A binder for this site on a cupin domain-containing protein had a mixed chemical problem to solve. The strands and loops there presented aromatic rings and methionines among acidic, basic and histidine side chains, so covering the greasy patches meant also finding partners for polar groups that would lose their water. All structures and changes in binding described here were computational predictions, and none was checked by experiment.

The target sequence was: MERSDLIFTDDARVAIITMSAGEESPWHHHTHVAKNIVCLSGNIVLQYGLQKTRVSLSPGQIHPIPPRVIHKLINSEKEPSSYLLIQKGSYDFVPSD

The starting binder, a 118-residue nanobody, was: QVQLVESGGGLVQPGGSLRLSCVDSRSSSSSYDRNWYRQAPGKERELVAALLFTGRTRYADSVKGRFTISRDNAKNTVYLQMRDLKPEDTAVYYCNLSYPGDEFAQPWGQGTQVTVSS

Computed backbone of the complex, before any changes:
Amino acid sequence: MERSDLIFTDDARVAIITMSAGEESPWHHHTHVAKNIVCLSGNIVLQYGLQKTRVSLSPGQIHPIPPRVIHKLINSEKEPSSYLLIQKGSYDFVPSD
Amino acid sequence: QVQLVESGGGLVQPGGSLRLSCVDSRSSSSSYDRNWYRQAPGKERELVAALLFTGRTRYADSVKGRFTISRDNAKNTVYLQMRDLKPEDTAVYYCNLSYPGDEFAQPWGQGTQVTVSS
């Protein structure tokens, strides 16, 4: 995973994230952070919530991720995919294995 | 083969003090926050203290005024000074490095046990 920070403060972040082919995040949530992700290139799969709802994001599509919602990001493509991360709140990382 | 290695845990009576250490072999990157988390049995892992890359500190409400995070840049070591320890502070303590908002958290170490009991 690569990233390019555009805005970076103690409680807000805007960044471009590039996921390698086949890369997956772990399942996790954030206690206070609200996120929005916007697909920029390729295809980003979001899985979220207790039902593990699966959404595929094409370039230009946006999806929110509220605080305490477990989620996972996947690039199932054979090439890199990228998204814009818009994040607000005090960051933490709570793994959900 | 970079690893974060926690140490300094142990058994302590209520009201006691411990200082946890975390050696970070990645050294001088100014882009990372340094964090201490803890996890008690049956509970989810929670952030306890963060030393942000800006130099600011952040603490969980349950430890404010009792815990202090600091770093020794010459030794690449992050400390958690814990004072006035309570039974509720009993947990395995983990350090990690993070970029805030990173979906791919850095690997966790094995942690160090802190037990507060009479």

Residues are numbered sequentially along each chain, not by an antibody scheme. In the starting model, the binder's CDR2 lay against target F8 and D10, its CDR3 reached from the target's N-terminus to H28 and K35, and its framework met the target loop from D92 to V94. Each trial was made on the current lead, initially this design.

Trial 1 was T54S in CDR2, and predicted affinity for the target was sharply reduced. The threonine had hydrogen-bonded to target D10, whereas the variant could not be placed on the target with confidence. Serine retains the hydroxyl, so the missing methyl may have helped to orient that group or to pack the loop.

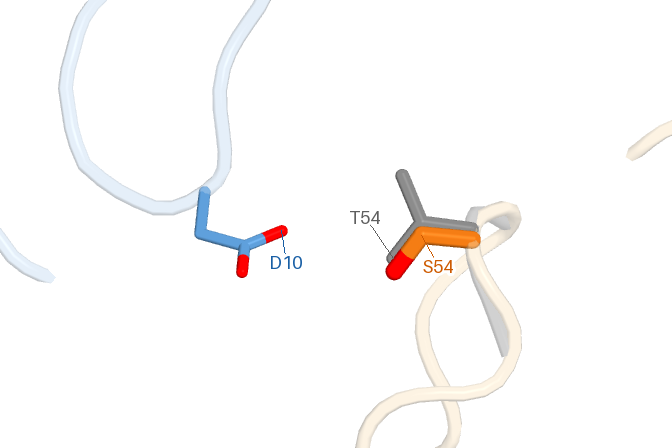
T54S overlaid on the earlier pose near target D10, with the old side chain gray, the new one orange and target residues blue. Throughout, dashed lines are the polar contacts of just the one model drawn; the text counts only contacts that most of the models share.

Trial 2 combined R56K and R58H in CDR2, and as a result much of the computed affinity was lost. Binder R56 had formed a salt bridge with target D10, and R58 had rested on target S90. No reliable complex emerged, and this trial could not show which of the shorter side chains was responsible.

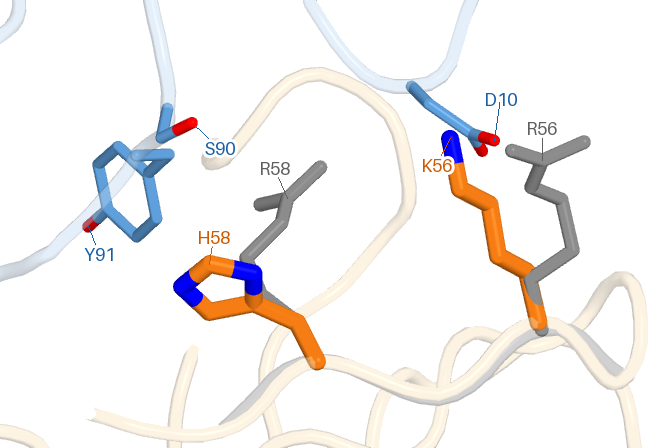
R56K and R58H overlaid on the earlier pose, with target D10, S90 and Y91.

After L52V and R58Y in trial 3, modelled affinity stood far below that of the current lead. These CDR2 positions had touched target D10 and S90, respectively, and the variant's placement was uncertain. Valine's shorter reach or the loss of arginine's charge near an acidic loop could have contributed.

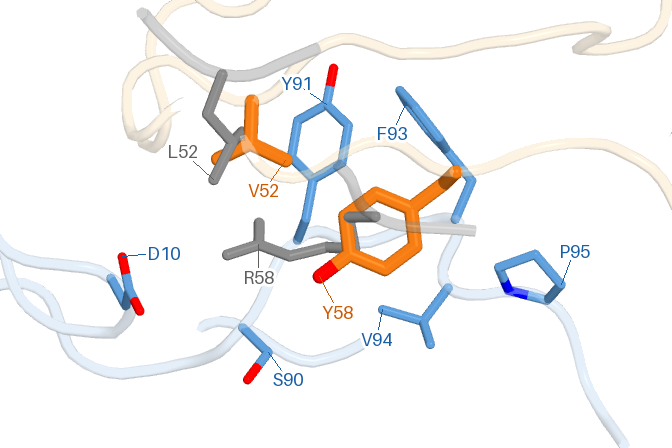
L52V and R58Y, with target residues including D10, S90 and Y91.

The D102W variant of trial 4 was predicted to be much less able to bind. In CDR3, D102 had paired with target R3, touched M1 and made a backbone hydrogen bond to Y91. Tryptophan removed the charge and added a bulky ring, either of which might explain why no convincing pose was found.

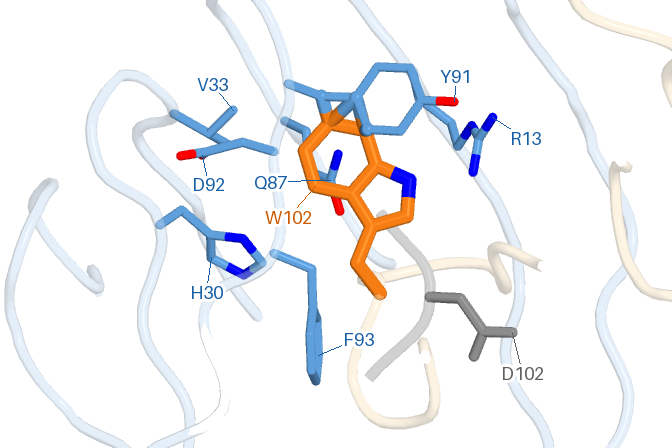
D102W, with target residues including R13, H30, Q87 and Y91.

Trial 5 made P100I and D102E in CDR3, and expected affinity was greatly reduced. The proline had sat against target F8 and Y91, its backbone bonded to R13, while binder D102 had engaged target R3. The new contacts could not be trusted. Since the charge was preserved, a looser backbone or an overlong acid seemed plausible causes.

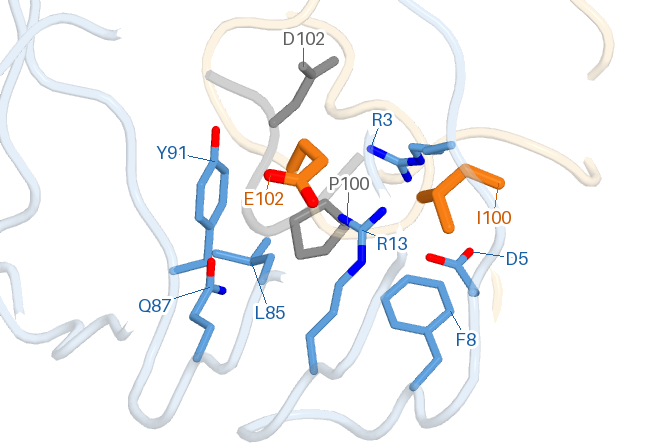
P100I and D102E overlaid on the earlier pose, near target R3, F8, R13 and Y91.

As a result of S31R in CDR1, trial 6 gained predicted affinity, and the variant became the current lead. Serine had only grazed target F8, whereas arginine lay against the ring, probably because its long aliphatic stem could span the gap. New packing also appeared between binder T54 and target D10, and between binder S98 and target Y91.

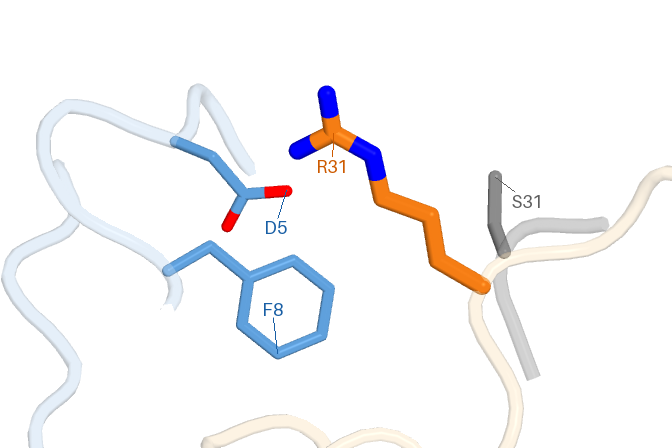
S31R, with target D5 and F8.

Trial 7 paired R56K in CDR2 with E103D in CDR3. Computed affinity stood above that of the current lead, and both were carried forward. K56 kept the salt bridge to target D10, though not the packing. D103 retained glutamate's hydrogen bonds to target H28 and H30 and its salt bridge to K35, stopped packing against H30, and added a hydrogen bond to Y91. The shorter acid may have fitted this polar cluster better, but neither substitution was tested alone. Lysine's acceptance here also cast suspicion on R58H in trial 2.

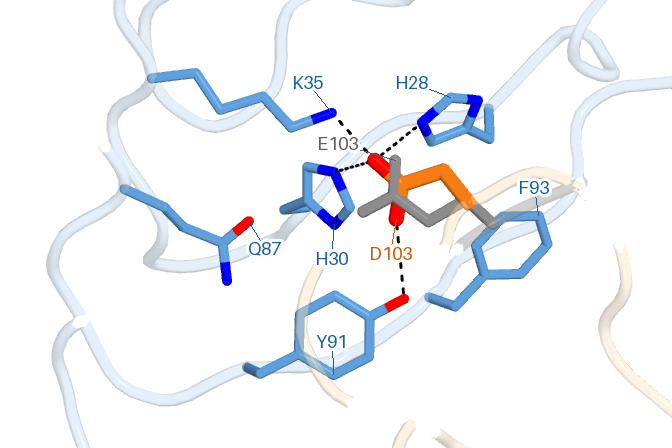
E103D, with target H28, H30, K35, Q87, Y91 and F93.

In trial 8, D103Y was predicted to leave the nanobody far less able to bind. Aspartate had linked target H28, H30, K35 and Y91, and with tyrosine there was no dependable pose. A large neutral ring presumably could not replace a compact carboxylate among those partners.

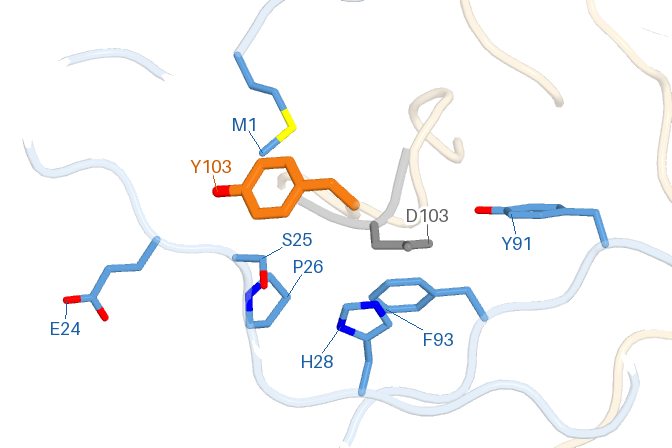
D103Y, with target residues including P26, H28, Y91 and F93.

Trial 9 combined S98Y with D103Y in CDR3, and modelled affinity was severely reduced. S98 had only brushed target Y91 in the current lead, and enlarging it did not restore a credible complex. Because D103Y had been so damaging alone, little could be inferred about position 98.

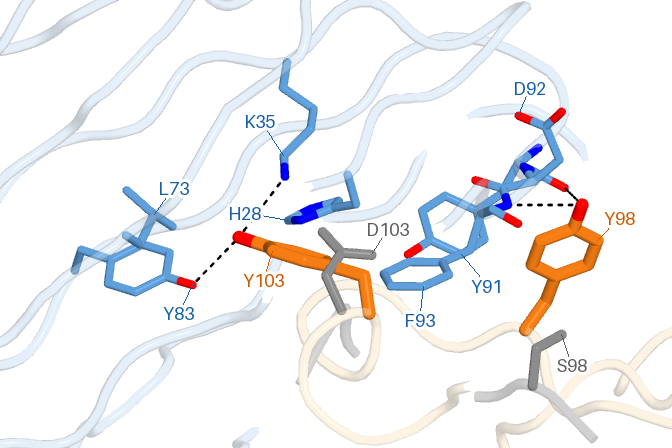
S98Y and D103Y, with target residues including H28, K35 and Y91.

With Y99G in CDR3, trial 10 lost predicted affinity. Tyrosine had lain across target R3, F8 and R13 and hydrogen-bonded to D5, while glycine scarcely reached target R3 and Y91. Binder R31 also lost a salt bridge it had by then formed with target D5, and binder P100 and D102 lost their packing against target Y91 and M1, respectively. A salt bridge gained between binder E44 and target R68 did not compensate. The ring seemed to support its neighbours as well as make its own contacts.

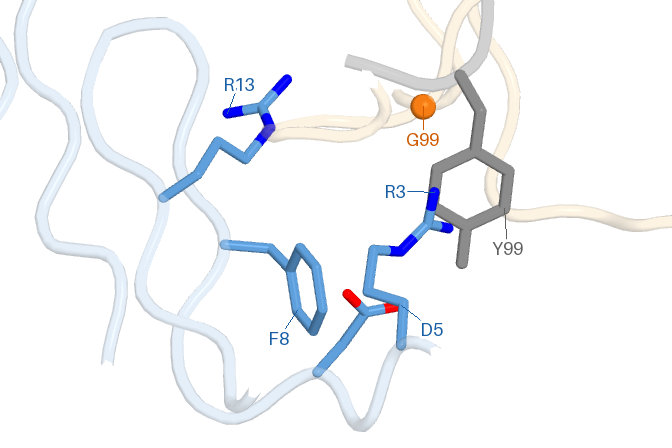
Y99G, with target R3, D5, F8 and R13.

After T54K in trial 11, expected affinity stood well below that of the current lead. Lysine might seem a natural partner for target D10, but the threonine's hydrogen bond gave way to an unresolved pose. Taken with T54S, this suggested that threonine's particular shape mattered more here than complementary charge.

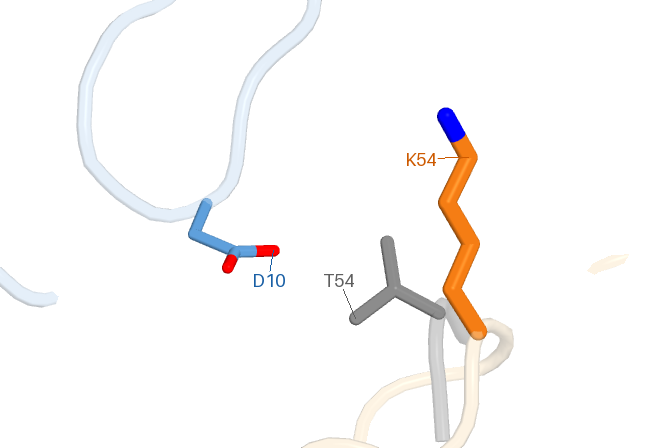
T54K overlaid on the earlier pose, with target D10.

The variant carrying Y99T and D103K, trial 12, was computed to be far less able to bind. It gave up the ring that had covered target R3, F8 and R13 and reversed the charge facing target K35. Repulsion was a likely contributor, although no secure model was available to show it.

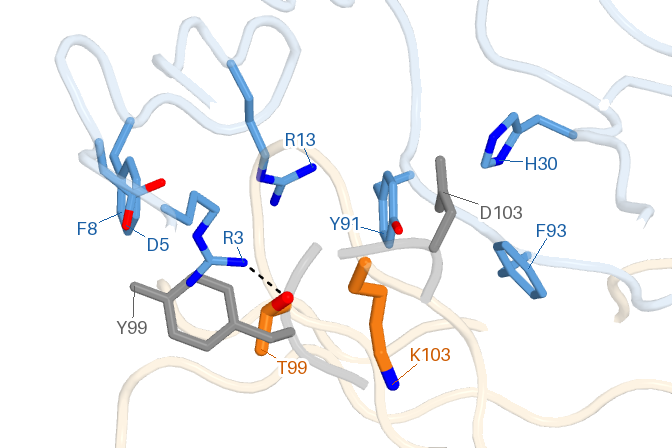
Y99T and D103K, with target residues including R3, F8, R13, H30 and Y91.

Trial 13 was F53L in CDR2, and predicted affinity was reduced. Leucine touched target F8 as phenylalanine had, but binder R31 lost its packing on that ring. Binder E44 gained a salt bridge to target R68, and binder G101 a backbone hydrogen bond to target Q87. The broader aromatic side chain may have held the cluster around target F8 together better.

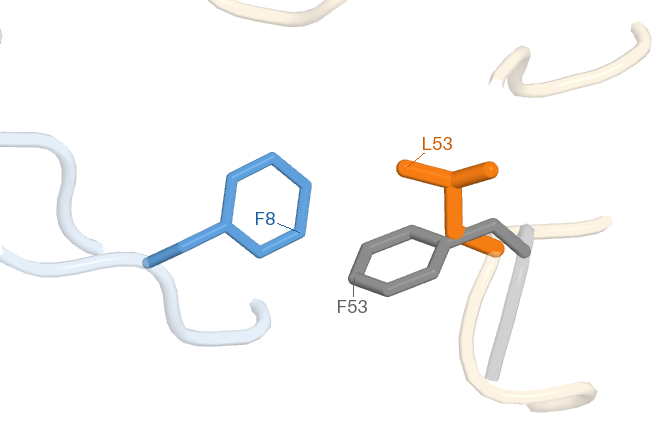
F53L, with target F8.

As a result of R31G in CDR1 and F53N in CDR2, trial 14 lost a great deal of modelled affinity. Both original side chains had leaned on target F8, and the arginine had also paired with target D5. The variant found no settled orientation, plausibly because so much of the cover for that ring had gone.

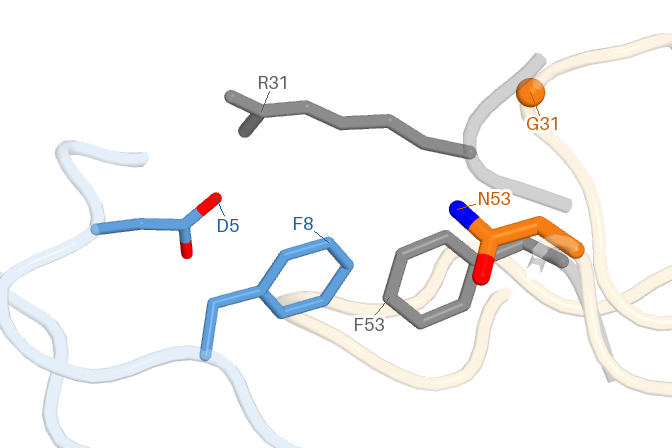
R31G and F53N overlaid on the earlier pose, with target D5 and F8.

Trial 15 introduced D33N in CDR1 and A105Y in CDR3. Predicted affinity stood above that of the current lead, and both were kept. Neither position contacted the target consistently, before or after. Elsewhere, binder R58 exchanged its hydrogen bond to the target D10 backbone and its packing on S90 for a salt bridge with target D11. The effect may have been indirect, but the contacts did not explain it or single out either substitution.

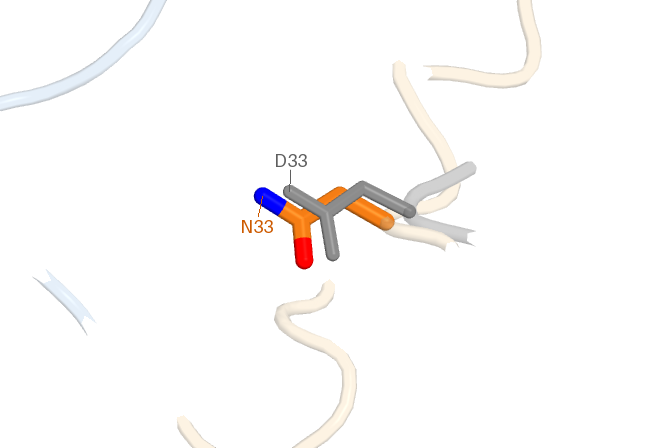
D33N, with no target residue near enough to be drawn.

In trial 16, G101L and F104Y in CDR3 were expected to leave the binder much less able to engage the target. The glycine backbone had hydrogen-bonded to target R13, and the phenylalanine had nestled among target M1, M19, E23, E24 and S25. The variant could not be positioned reliably. Leucine may have strained the loop, or the added hydroxyl may have fitted poorly.

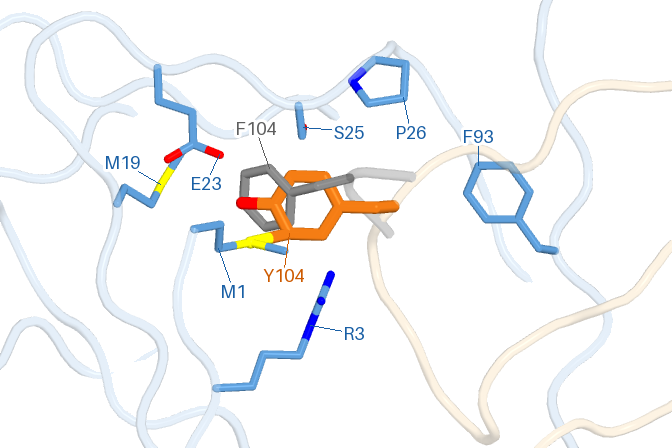
F104Y, with target residues including M1, M19, E23 and S25.

Trial 17 made R31K in CDR1 and L52P in CDR2, and computed affinity was steeply reduced. The arginine had engaged target D5 and F8, and the leucine had touched target D10, but no trustworthy contacts could be read for their replacements. Proline could have distorted CDR2, though a cost from lysine could not be excluded.

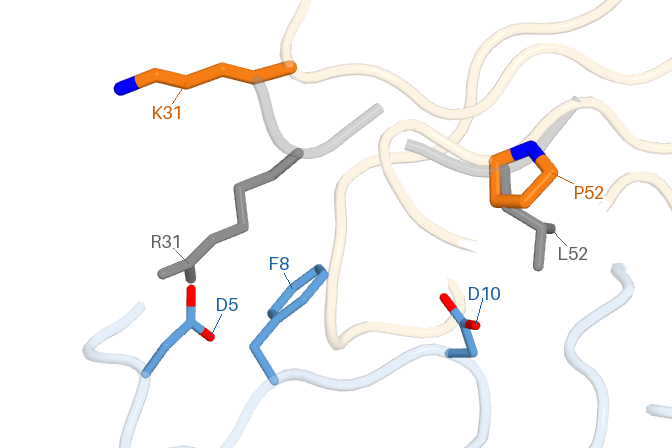
R31K and L52P overlaid on the earlier pose, with target D5, F8 and D10.

The best design overall came from trial 15 and carried S31R, D33N, R56K, E103D and A105Y. It was predicted to bind far better than the start, with moderate confidence in the modelled interface.

Its sequence was: QVQLVESGGGLVQPGGSLRLSCVDSRSSSSRYNRNWYRQAPGKERELVAALLFTGKTRYADSVKGRFTISRDNAKNTVYLQMRDLKPEDTAVYYCNLSYPGDDFYQPWGQGTQVTVSS

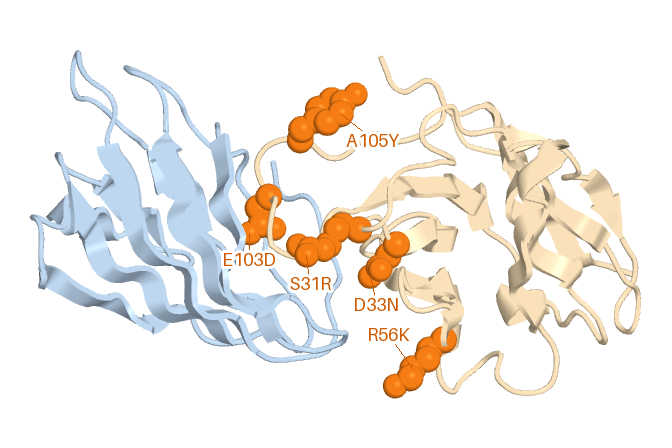
The final complex, with the target pale blue, the binder pale orange and the side chains that differ from the start as orange spheres.

The predictions favored a binder that surrounded target F8 with substantial side chains: arginine at 31 and tyrosine at 99, both also reaching target D5, together with phenylalanine at 53 and proline at 100. Against the acidic target pair D10 and D11, they favored threonine at 54 and basic residues at 56 and 58, with leucine retained at 52. In CDR3, the preferred design placed aspartate at 102 against target R3, aspartate at 103 among target H28, H30, K35 and Y91, and phenylalanine at 104 against the target methionines, while keeping glycine at 101. Binder N33 and Y105 were favored as a pair, without a clear structural reason. The changes to avoid, on these predictions, were replacing either CDR3 aspartate with a bulky aromatic, removing the rings at 53 or 99, and exchanging threonine 54 for serine or lysine. Proline at 52, a ring at 58 and a positive charge at 103 were also suspect, though each was tested only alongside another substitution.